# Designing a nanobody against a MoaD/ThiS family protein

The target is a MoaD/ThiS family protein from a Nitrososphaeria archaeon.

Target sequence: MVSRVLIVQLYGHLRRDASSQYLEIRLGEKKPLIAALNLLPESVRRQILDERGGIRPGFLILVNDVDARTVHGYEVEVSDSDRIVIVPMIHGGGN

Starting nanobody, numbered sequentially: QVQLQESGGGLEQPGGSLRLSCATSGVTGSFFLVGWYRQAPGKQRELVATFFSDGRTKYADFVEGRFTISRDNAKNTVYLQMNGLRPEDTAVYYCHAVFLVPETDSALSYWGQGTQVTVSS

In silico complex, binder last:
Amino acid sequence: MVSRVLIVQLYGHLRRDASSQYLEIRLGEKKPLIAALNLLPESVRRQILDERGGIRPGFLILVNDVDARTVHGYEVEVSDSDRIVIVPMIHGGGN
Amino acid sequence: QVQLQESGGGLEQPGGSLRLSCATSGVTGSFFLVGWYRQAPGKQRELVATFFSDGRTKYADFVEGRFTISRDNAKNTVYLQMNGLRPEDTAVYYCHAVFLVPETDSALSYWGQGTQVTVSS
Repeated sequence: MVSRVLIVQLYGHLRRDASSQYLEIRLGEKKPLIAALNLLPESVRRQILDERGGIRPGFLILVNDVDARTVHGYEVEVSDSDRIVIVPMIHGGGN
Repeated sequence: QVQLQESGGGLEQPGGSLRLSCATSGVTGSFFLVGWYRQAPGKQRELVATFFSDGRTKYADFVEGRFTISRDNAKNTVYLQMNGLRPEDTAVYYCHAVFLVPETDSALSYWGQGTQVTVSS
């Protein structure tokens, strides 16, 4: 049926720290992407966010299957029923 | 060395068709996804369609059933079949290909240089 939680699906080394491929987070209300990422367990969160609360370079982040950096500059809100996929990048080219 | 080749763009009439191709070679990772994006002059780049490794597809609302994304696994090529073309589809279309390294599940992400689609008004 319809999911009532935010799903955060992790890849790469992020999975080892979370002991699971995905996490479920109940937001309760819409939040900016950054605010939702701040709710992740500290071991995962500190790998993704820097000391100023910005998203570190080197990650592909999809929000509902859309590349959040490329389409939104990370300026996007998420809610329960949404899905975030986070993949560490090793190599990438192009724009 | 990884290569990403976009092709199939061109000039077309309203209502016409084009098929865009995104072929990748030299990649040792596992296919994860390919997305087609477009950017018209003075506008932000926007998602058109994505094909995922599990066979799921996603389309932007403006596609309205006119485009179909598909993959030929043997050729490592993703196609965007564009039917019912409109002048507002005029843009440079970019392919975004992502592969996962088997040992680490980290992403190898590549962007094409773009192929122009022009639909005359």

All structures and binding changes here are computed predictions, not measurements.

## Trial 1

The binder takes p.Phe52Leu in CDR2, with p.Ser109Tyr and p.Tyr110Trp in CDR3. Phe52 rests against target Asp65, while Ser109 and Tyr110 graze the target's tail around Gly93. Do these swaps give the target a stronger partner than the baseline, the best design so far?

Result: No, a weaker one is predicted, so the baseline stays. Leu52 still meets Asp65, Tyr109 reaches target Met89 and Trp110 covers Gly93. These contacts do not explain the loss.

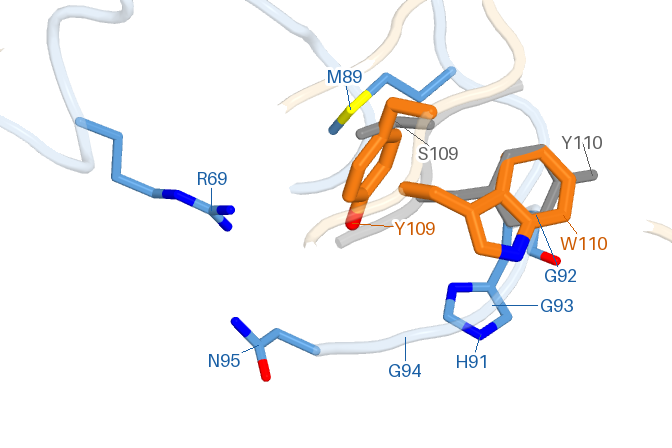
Swaps p.Ser109Tyr and p.Tyr110Trp near target Met89 and Gly93, with old side chains gray, new ones orange and target residues blue. Throughout, dashed lines are the polar contacts of just the one model drawn; a bond that most other predictions lack is treated as absent in the text.

## Trial 2

Binder Arg56 (CDR2) forms a salt bridge with target Asp65 but sits near the like-charged target Arg83. Binder Leu100 (CDR3) contacts target Tyr11. What is the likely effect of p.Arg56Tyr with p.Leu100Val?

Result: Likely a large loss in binding, and both are dropped. No reliable pose emerges. Removing the charge pair or shortening the side chain beside Tyr11 could be responsible.

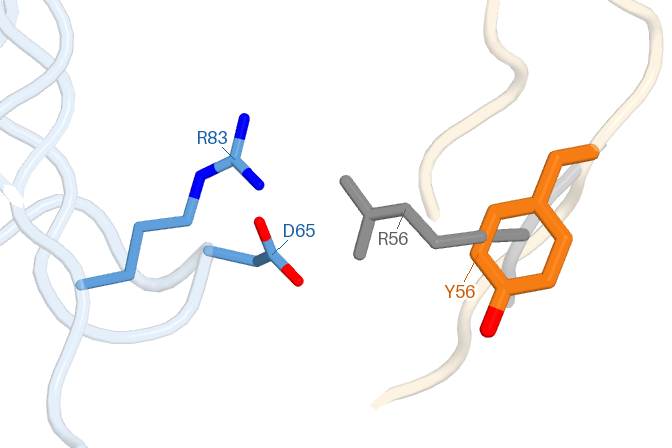
Swap p.Arg56Tyr with target Asp65 and Arg83.

## Trial 3

Binder Lys58 (CDR2) hydrogen-bonds to the target's Asn64 backbone and lies along its Asp65 and Val66. In CDR3, Ser106 contacts target Ile90, and Ser109 skims the tail. Do p.Lys58Leu, p.Ser106Gly and p.Ser109Pro disrupt association?

Result: Yes, severe disruption is predicted, and the baseline stands. The binder's placement becomes uncertain. Leucine cannot make lysine's hydrogen bond, and glycine and proline may alter CDR3's shape.

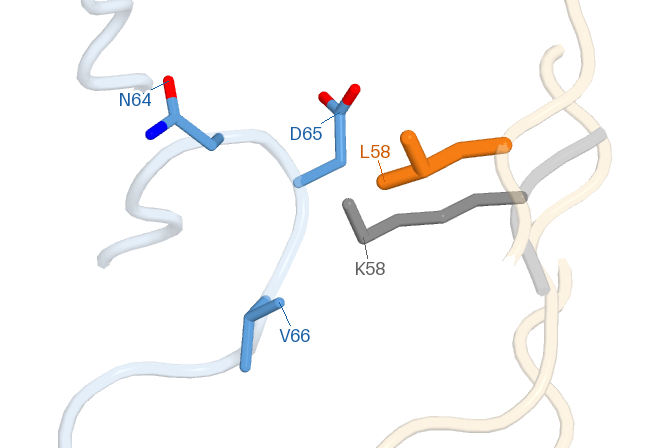
Swap p.Lys58Leu with target Asn64, Asp65 and Val66.

## Trial 4

Binder Phe52 lays a nonpolar ring against target Asp65. What happens to binding in the p.Phe52Tyr variant?

Result: It likely goes up sharply, and this becomes the baseline. Tyr52 keeps the ring contact and hydrogen-bonds to Asp65, so its hydroxyl plausibly suits the carboxylate. Binder Tyr37 gains a bond to that residue's backbone, although the Arg56 salt bridge and Lys58 hydrogen bond disappear.

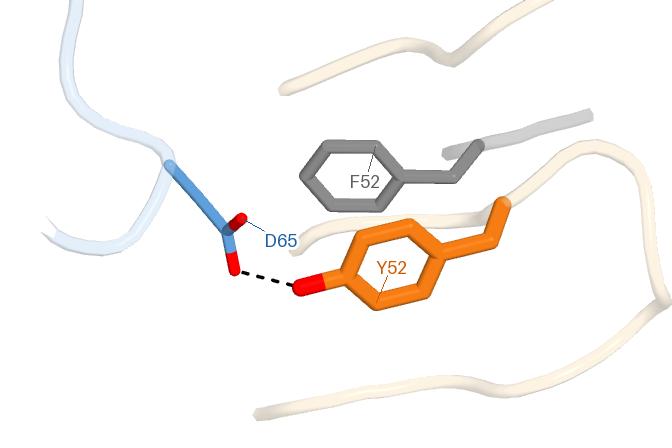
Swap p.Phe52Tyr with target Asp65.

## Trial 5

Binder Lys58 now only brushes target Asp65, and Ser109 lies loosely by target Leu60 and the tail. Would a variant with p.Lys58Ile and p.Ser109Asp be a stronger or weaker candidate?

Result: Much weaker, the prediction suggests, so neither is kept. Ile58 grazes target Val66, while Asp109 forms a salt bridge with target Arg69 and bonds to the tail. However, the pose shifts, and framework Tyr37 loses its hold on target Asp65, Asp67 and Val71. That may outweigh the new contacts.

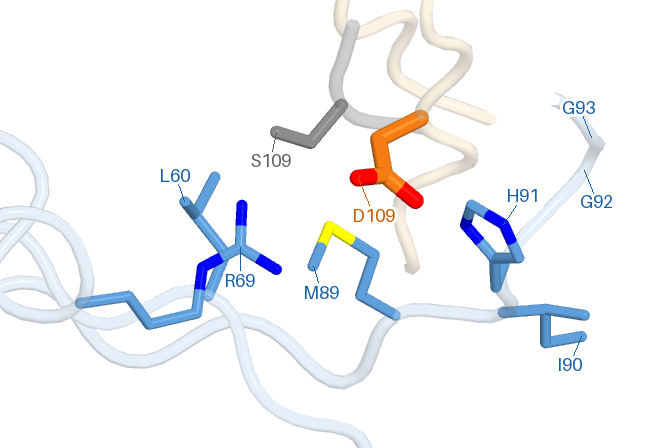
Swap p.Ser109Asp with target Arg69, Met89, Ile90, His91 and Gly92.

## Trial 6

Binder Thr50 (CDR2) lightly touches target Asp65. In CDR3, His96 sits against target Asp67, and Ser106 against target Ile90. With p.Thr50Ile, p.His96Tyr and p.Ser106Ala, does the variant bind more tightly than the baseline?

Result: No, far less tightly by prediction, and all are discarded. No dependable complex is modelled. Bulkier side chains may crowd the two target aspartates, though no swap is tested alone.

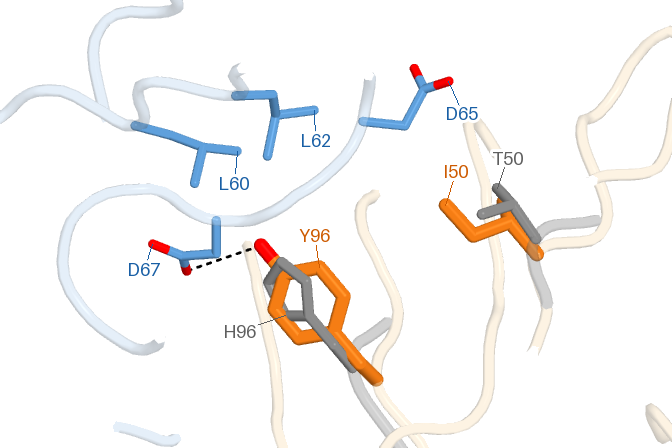
Swaps p.His96Tyr and p.Thr50Ile with target Leu60, Leu62, Asp65 and Asp67.

## Trial 7

Binder Tyr52 hydrogen-bonds to target Asp65, and Ser106 contacts target Ile90. Do p.Tyr52Gly and p.Ser106Glu give the target a stronger partner?

Result: Yes, a stronger one is predicted, and both enter the baseline. Gly52 hardly reaches Asp65, but neighboring binder Ser53 takes over the hydrogen bonding. Glu106 spans target Pro88 and Ile90, and binder Phe32 gains target Val85. Glutamate's longer chain may help, and Asp65 seems to accept alternative partners.

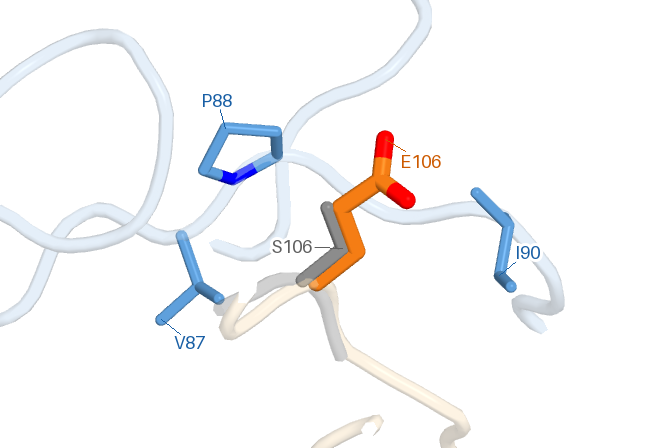
Swap p.Ser106Glu with target Val87, Pro88 and Ile90.

## Trial 8

Binder Gly52 offers target Asp65 little contact. In CDR3, Asp105 touches target Tyr11 and forms a salt bridge with target Arg15, while Ser109 bonds backbone to backbone with target His91. What is the likely effect of p.Gly52Tyr, p.Asp105Glu and p.Ser109Ala?

Result: Likely no real change in binding, so the baseline stays. Tyr52 bonds to Asp65 in place of Ser53. Glu105 keeps aspartate's contacts and bonds to the target's Gly12 backbone, but Ala109 loses the His91 bond. Gains and losses may cancel.

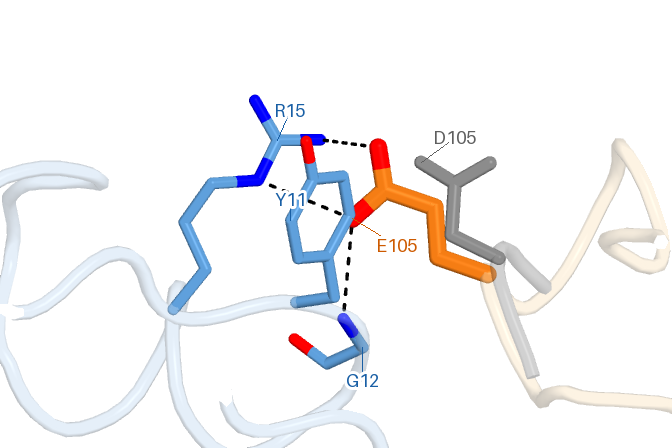
Swap p.Asp105Glu with target Tyr11, Gly12 and Arg15.

## Trial 9

Binder Gly52 sits by target Asp65, Leu100 leans on target Tyr11, and Ser109 pairs with the target's His91 backbone. Do p.Gly52Ser, p.Leu100Val and p.Ser109Asn disrupt association?

Result: Yes, weaker association is predicted, and none is kept. Asn109 reaches target Leu60 and bonds to target Asp67, but Ser52 and Val100 make no lasting contact, and binder Ser53 releases Asp65. Valine may be too short for Tyr11, consistent with Trial 2.

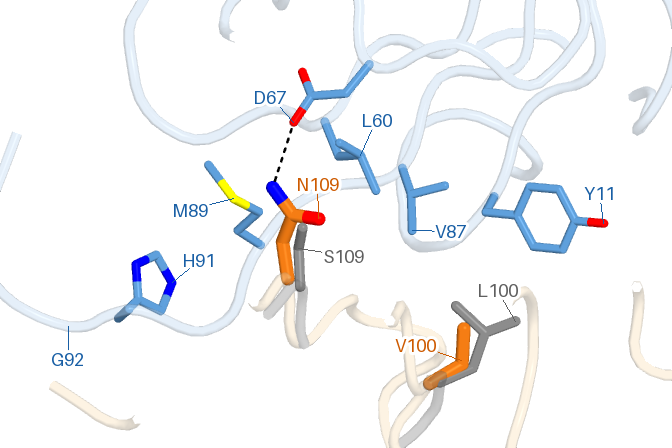
Swaps p.Ser109Asn and p.Leu100Val with target Tyr11, Leu60, Asp67 and His91.

## Trial 10

Binder Asp54 (CDR2) lies near the like-charged target Asp65. In CDR3, Asp105 meets target Tyr11 and Arg15, and Leu108 covers target Ile90 and His91. What happens to binding with p.Asp54Ile, p.Asp105Trp and p.Leu108Thr?

Result: It likely falls steeply, leaving the baseline unchanged. Ile54 makes no stable contact, Trp105 keeps Tyr11 and bonds to target Gly12 without the salt bridge, and Thr108 retains only Ile90. Binder Ser53 also loses Asp65. These scattered losses may outweigh any relief from repulsion.

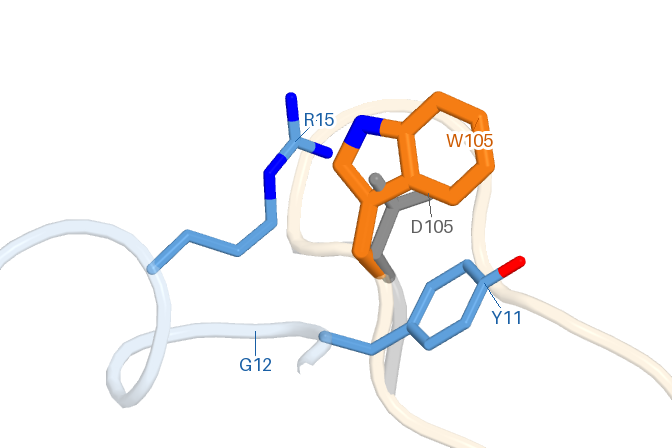
Swap p.Asp105Trp with target Tyr11, Gly12 and Arg15.

## Trial 11

In this baseline, binder Lys58 forms a salt bridge with target Asp65. Would p.Lys58Asn make a stronger or weaker candidate?

Result: Neither; it seems equivalent in the model and is not adopted. Asn58 just brushes target Asn64 and Asp65, while binder Thr50 replaces Ser53 in bonding to Asp65. The salt bridge appears dispensable, perhaps because other polar groups compensate.

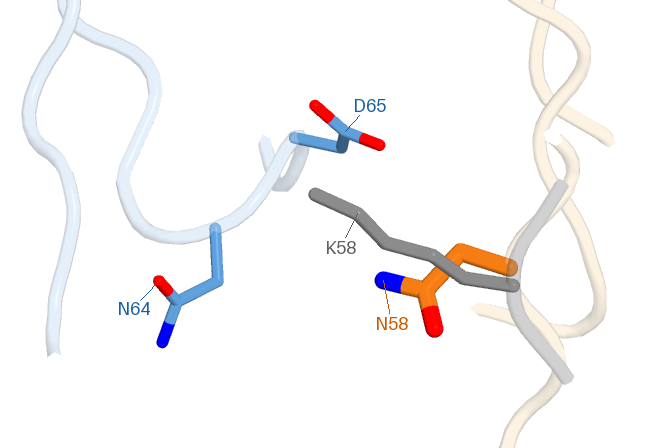
Swap p.Lys58Asn with target Asn64 and Asp65.

## Trial 12

Binder Ser109 and Tyr110 both engage target His91, through a backbone bond and packing respectively. With p.Ser109Asp and p.Tyr110Phe, does the variant bind more tightly?

Result: No, it is predicted to bind far less tightly, and both are dropped. Asp109 lands near target Asp67, Phe110 has no consistent partner, and binder Ala107 and Leu108 lose His91. Repulsion may contribute here, although Asp109 also accompanies a large loss in Trial 5, where it finds an opposite charge.

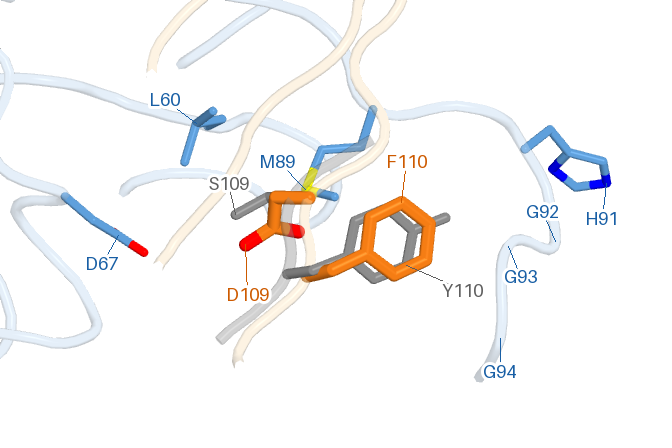
Swaps p.Ser109Asp and p.Tyr110Phe with target Asp67, Met89 and His91.

## Trial 13

Binder Phe32 (CDR1) contacts target Tyr11 and Val85. In CDR3, Val98 meets target Leu60, and Leu100 meets Tyr11. Do p.Phe32Ile, p.Val98Arg and p.Leu100Met give the target a stronger partner?

Result: No, a much weaker one is expected, so the baseline holds. The model cannot place this variant with confidence. A long, charged arginine probably suits Leu60 poorly, but the two changes beside Tyr11 could also matter.

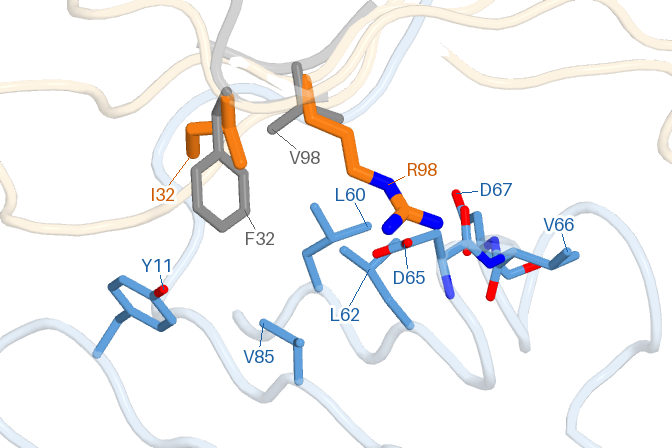
Swaps p.Val98Arg and p.Phe32Ile, laid onto the earlier design's pose, with target Tyr11, Leu60 and Val85.

## Trial 14

Binder Leu33 (CDR1) nestles against target Leu62 and Asp65, and Ser53 bonds to Asp65 through both backbone and side chain. What is the likely effect of p.Leu33Phe with p.Ser53Asn?

Result: Likely a large loss in binding, and neither is retained. Phe33 keeps only Leu62, Asn53 makes no persistent contact, and CDR3 loses contacts with target Leu60 and His91. The larger side chains may fit poorly around Asp65.

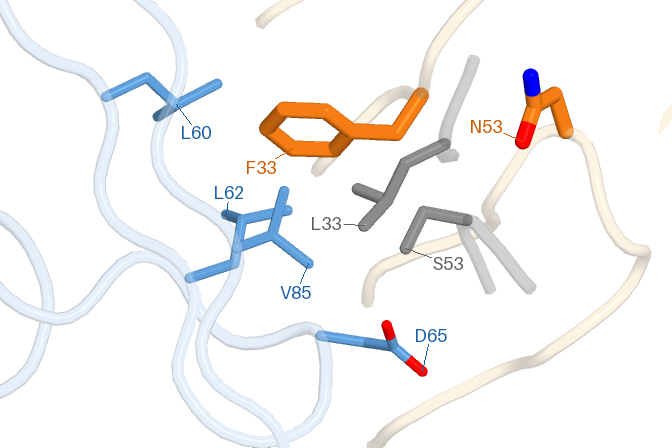
Swaps p.Leu33Phe and p.Ser53Asn with target Leu62 and Asp65.

## Trial 15

Binder Asp105 touches target Tyr11 and pairs its charge with target Arg15. Does p.Asp105Asn disrupt association?

Result: No, association is predicted to be essentially unaffected, and the baseline stays. Asn105 loses the salt bridge but keeps Tyr11 and bonds backbone to backbone with target Gly12. A negative charge therefore seems optional here.

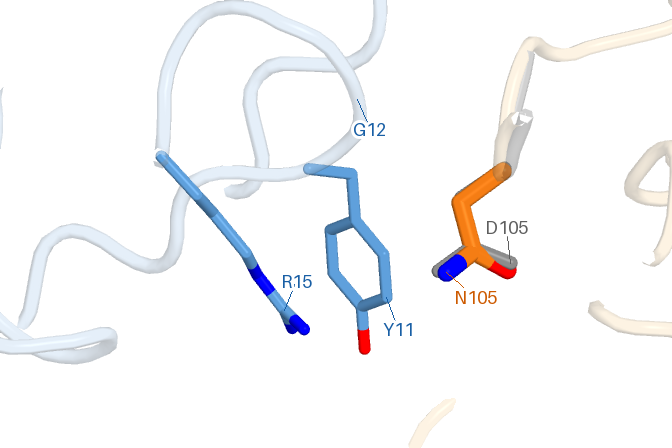
Swap p.Asp105Asn with target Tyr11, Gly12 and Arg15.

## Trial 16

Binder Gly52 skims target Asp65, Ser53 hydrogen-bonds to it, and Asp105 meets target Tyr11 and Arg15. What happens to binding with p.Gly52Tyr, p.Ser53Gly and p.Asp105Glu?

Result: It likely goes up, and all three are kept. Tyr52 bonds to Asp65 as Gly53 loses contact, and Glu105 adds a bond to the target's Gly12 backbone. Framework Tyr37, Gln44 and Arg45 gain contacts with target Asp67, His72 and Val71 respectively. Glycine may help accommodate Tyr52, but Trial 8 also differs at position 109, so the cause is not isolated.

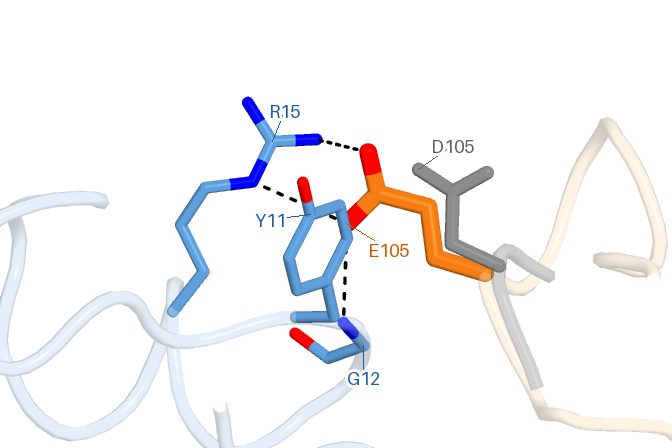
Swap p.Asp105Glu with target Tyr11, Gly12 and Arg15.

## The best design

The Trial 16 variant is the overall best, with a confidently modelled interface and far better predicted binding than the start. It carries p.Phe52Tyr, p.Ser53Gly, p.Asp105Glu and p.Ser106Glu.

Final sequence: QVQLQESGGGLEQPGGSLRLSCATSGVTGSFFLVGWYRQAPGKQRELVATFYGDGRTKYADFVEGRFTISRDNAKNTVYLQMNGLRPEDTAVYYCHAVFLVPETEEALSYWGQGTQVTVSS

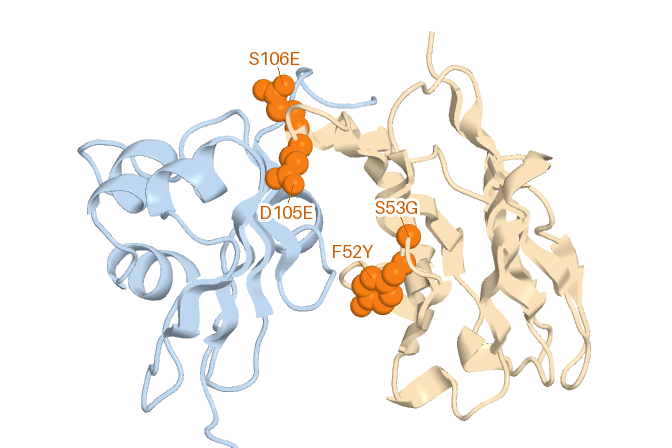
The final complex, with the target pale blue, the binder pale orange and side chains that differ from the start as orange spheres.

## What the target wants

The predictions favor a hydrogen-bond donor for target Asp65. Binder Tyr52 has the clearest support, though Ser53 can serve alongside Gly52. They also favor keeping hydrophobic Phe32, Val98 and Leu100 against target Tyr11, Val85 and Leu60, and framework Tyr37, Leu47 and Trp111 against the target stretch from Asp65 to Val71.

In CDR3, the best model places a polar side chain at 105 beside target Gly12 and Arg15, and Glu106 against target Pro88 and Ile90. Small Ala107 pairs its backbone with those same two residues. Salt bridges from binder positions 58 and 105 appear optional.

The predictions disfavor variants with Asp109, Val100 or Arg98, aliphatic replacements for Lys58, or extra bulk at binder positions 33, 50, 53 and 96. All of these appear only in combined swaps, so their individual costs remain uncertain.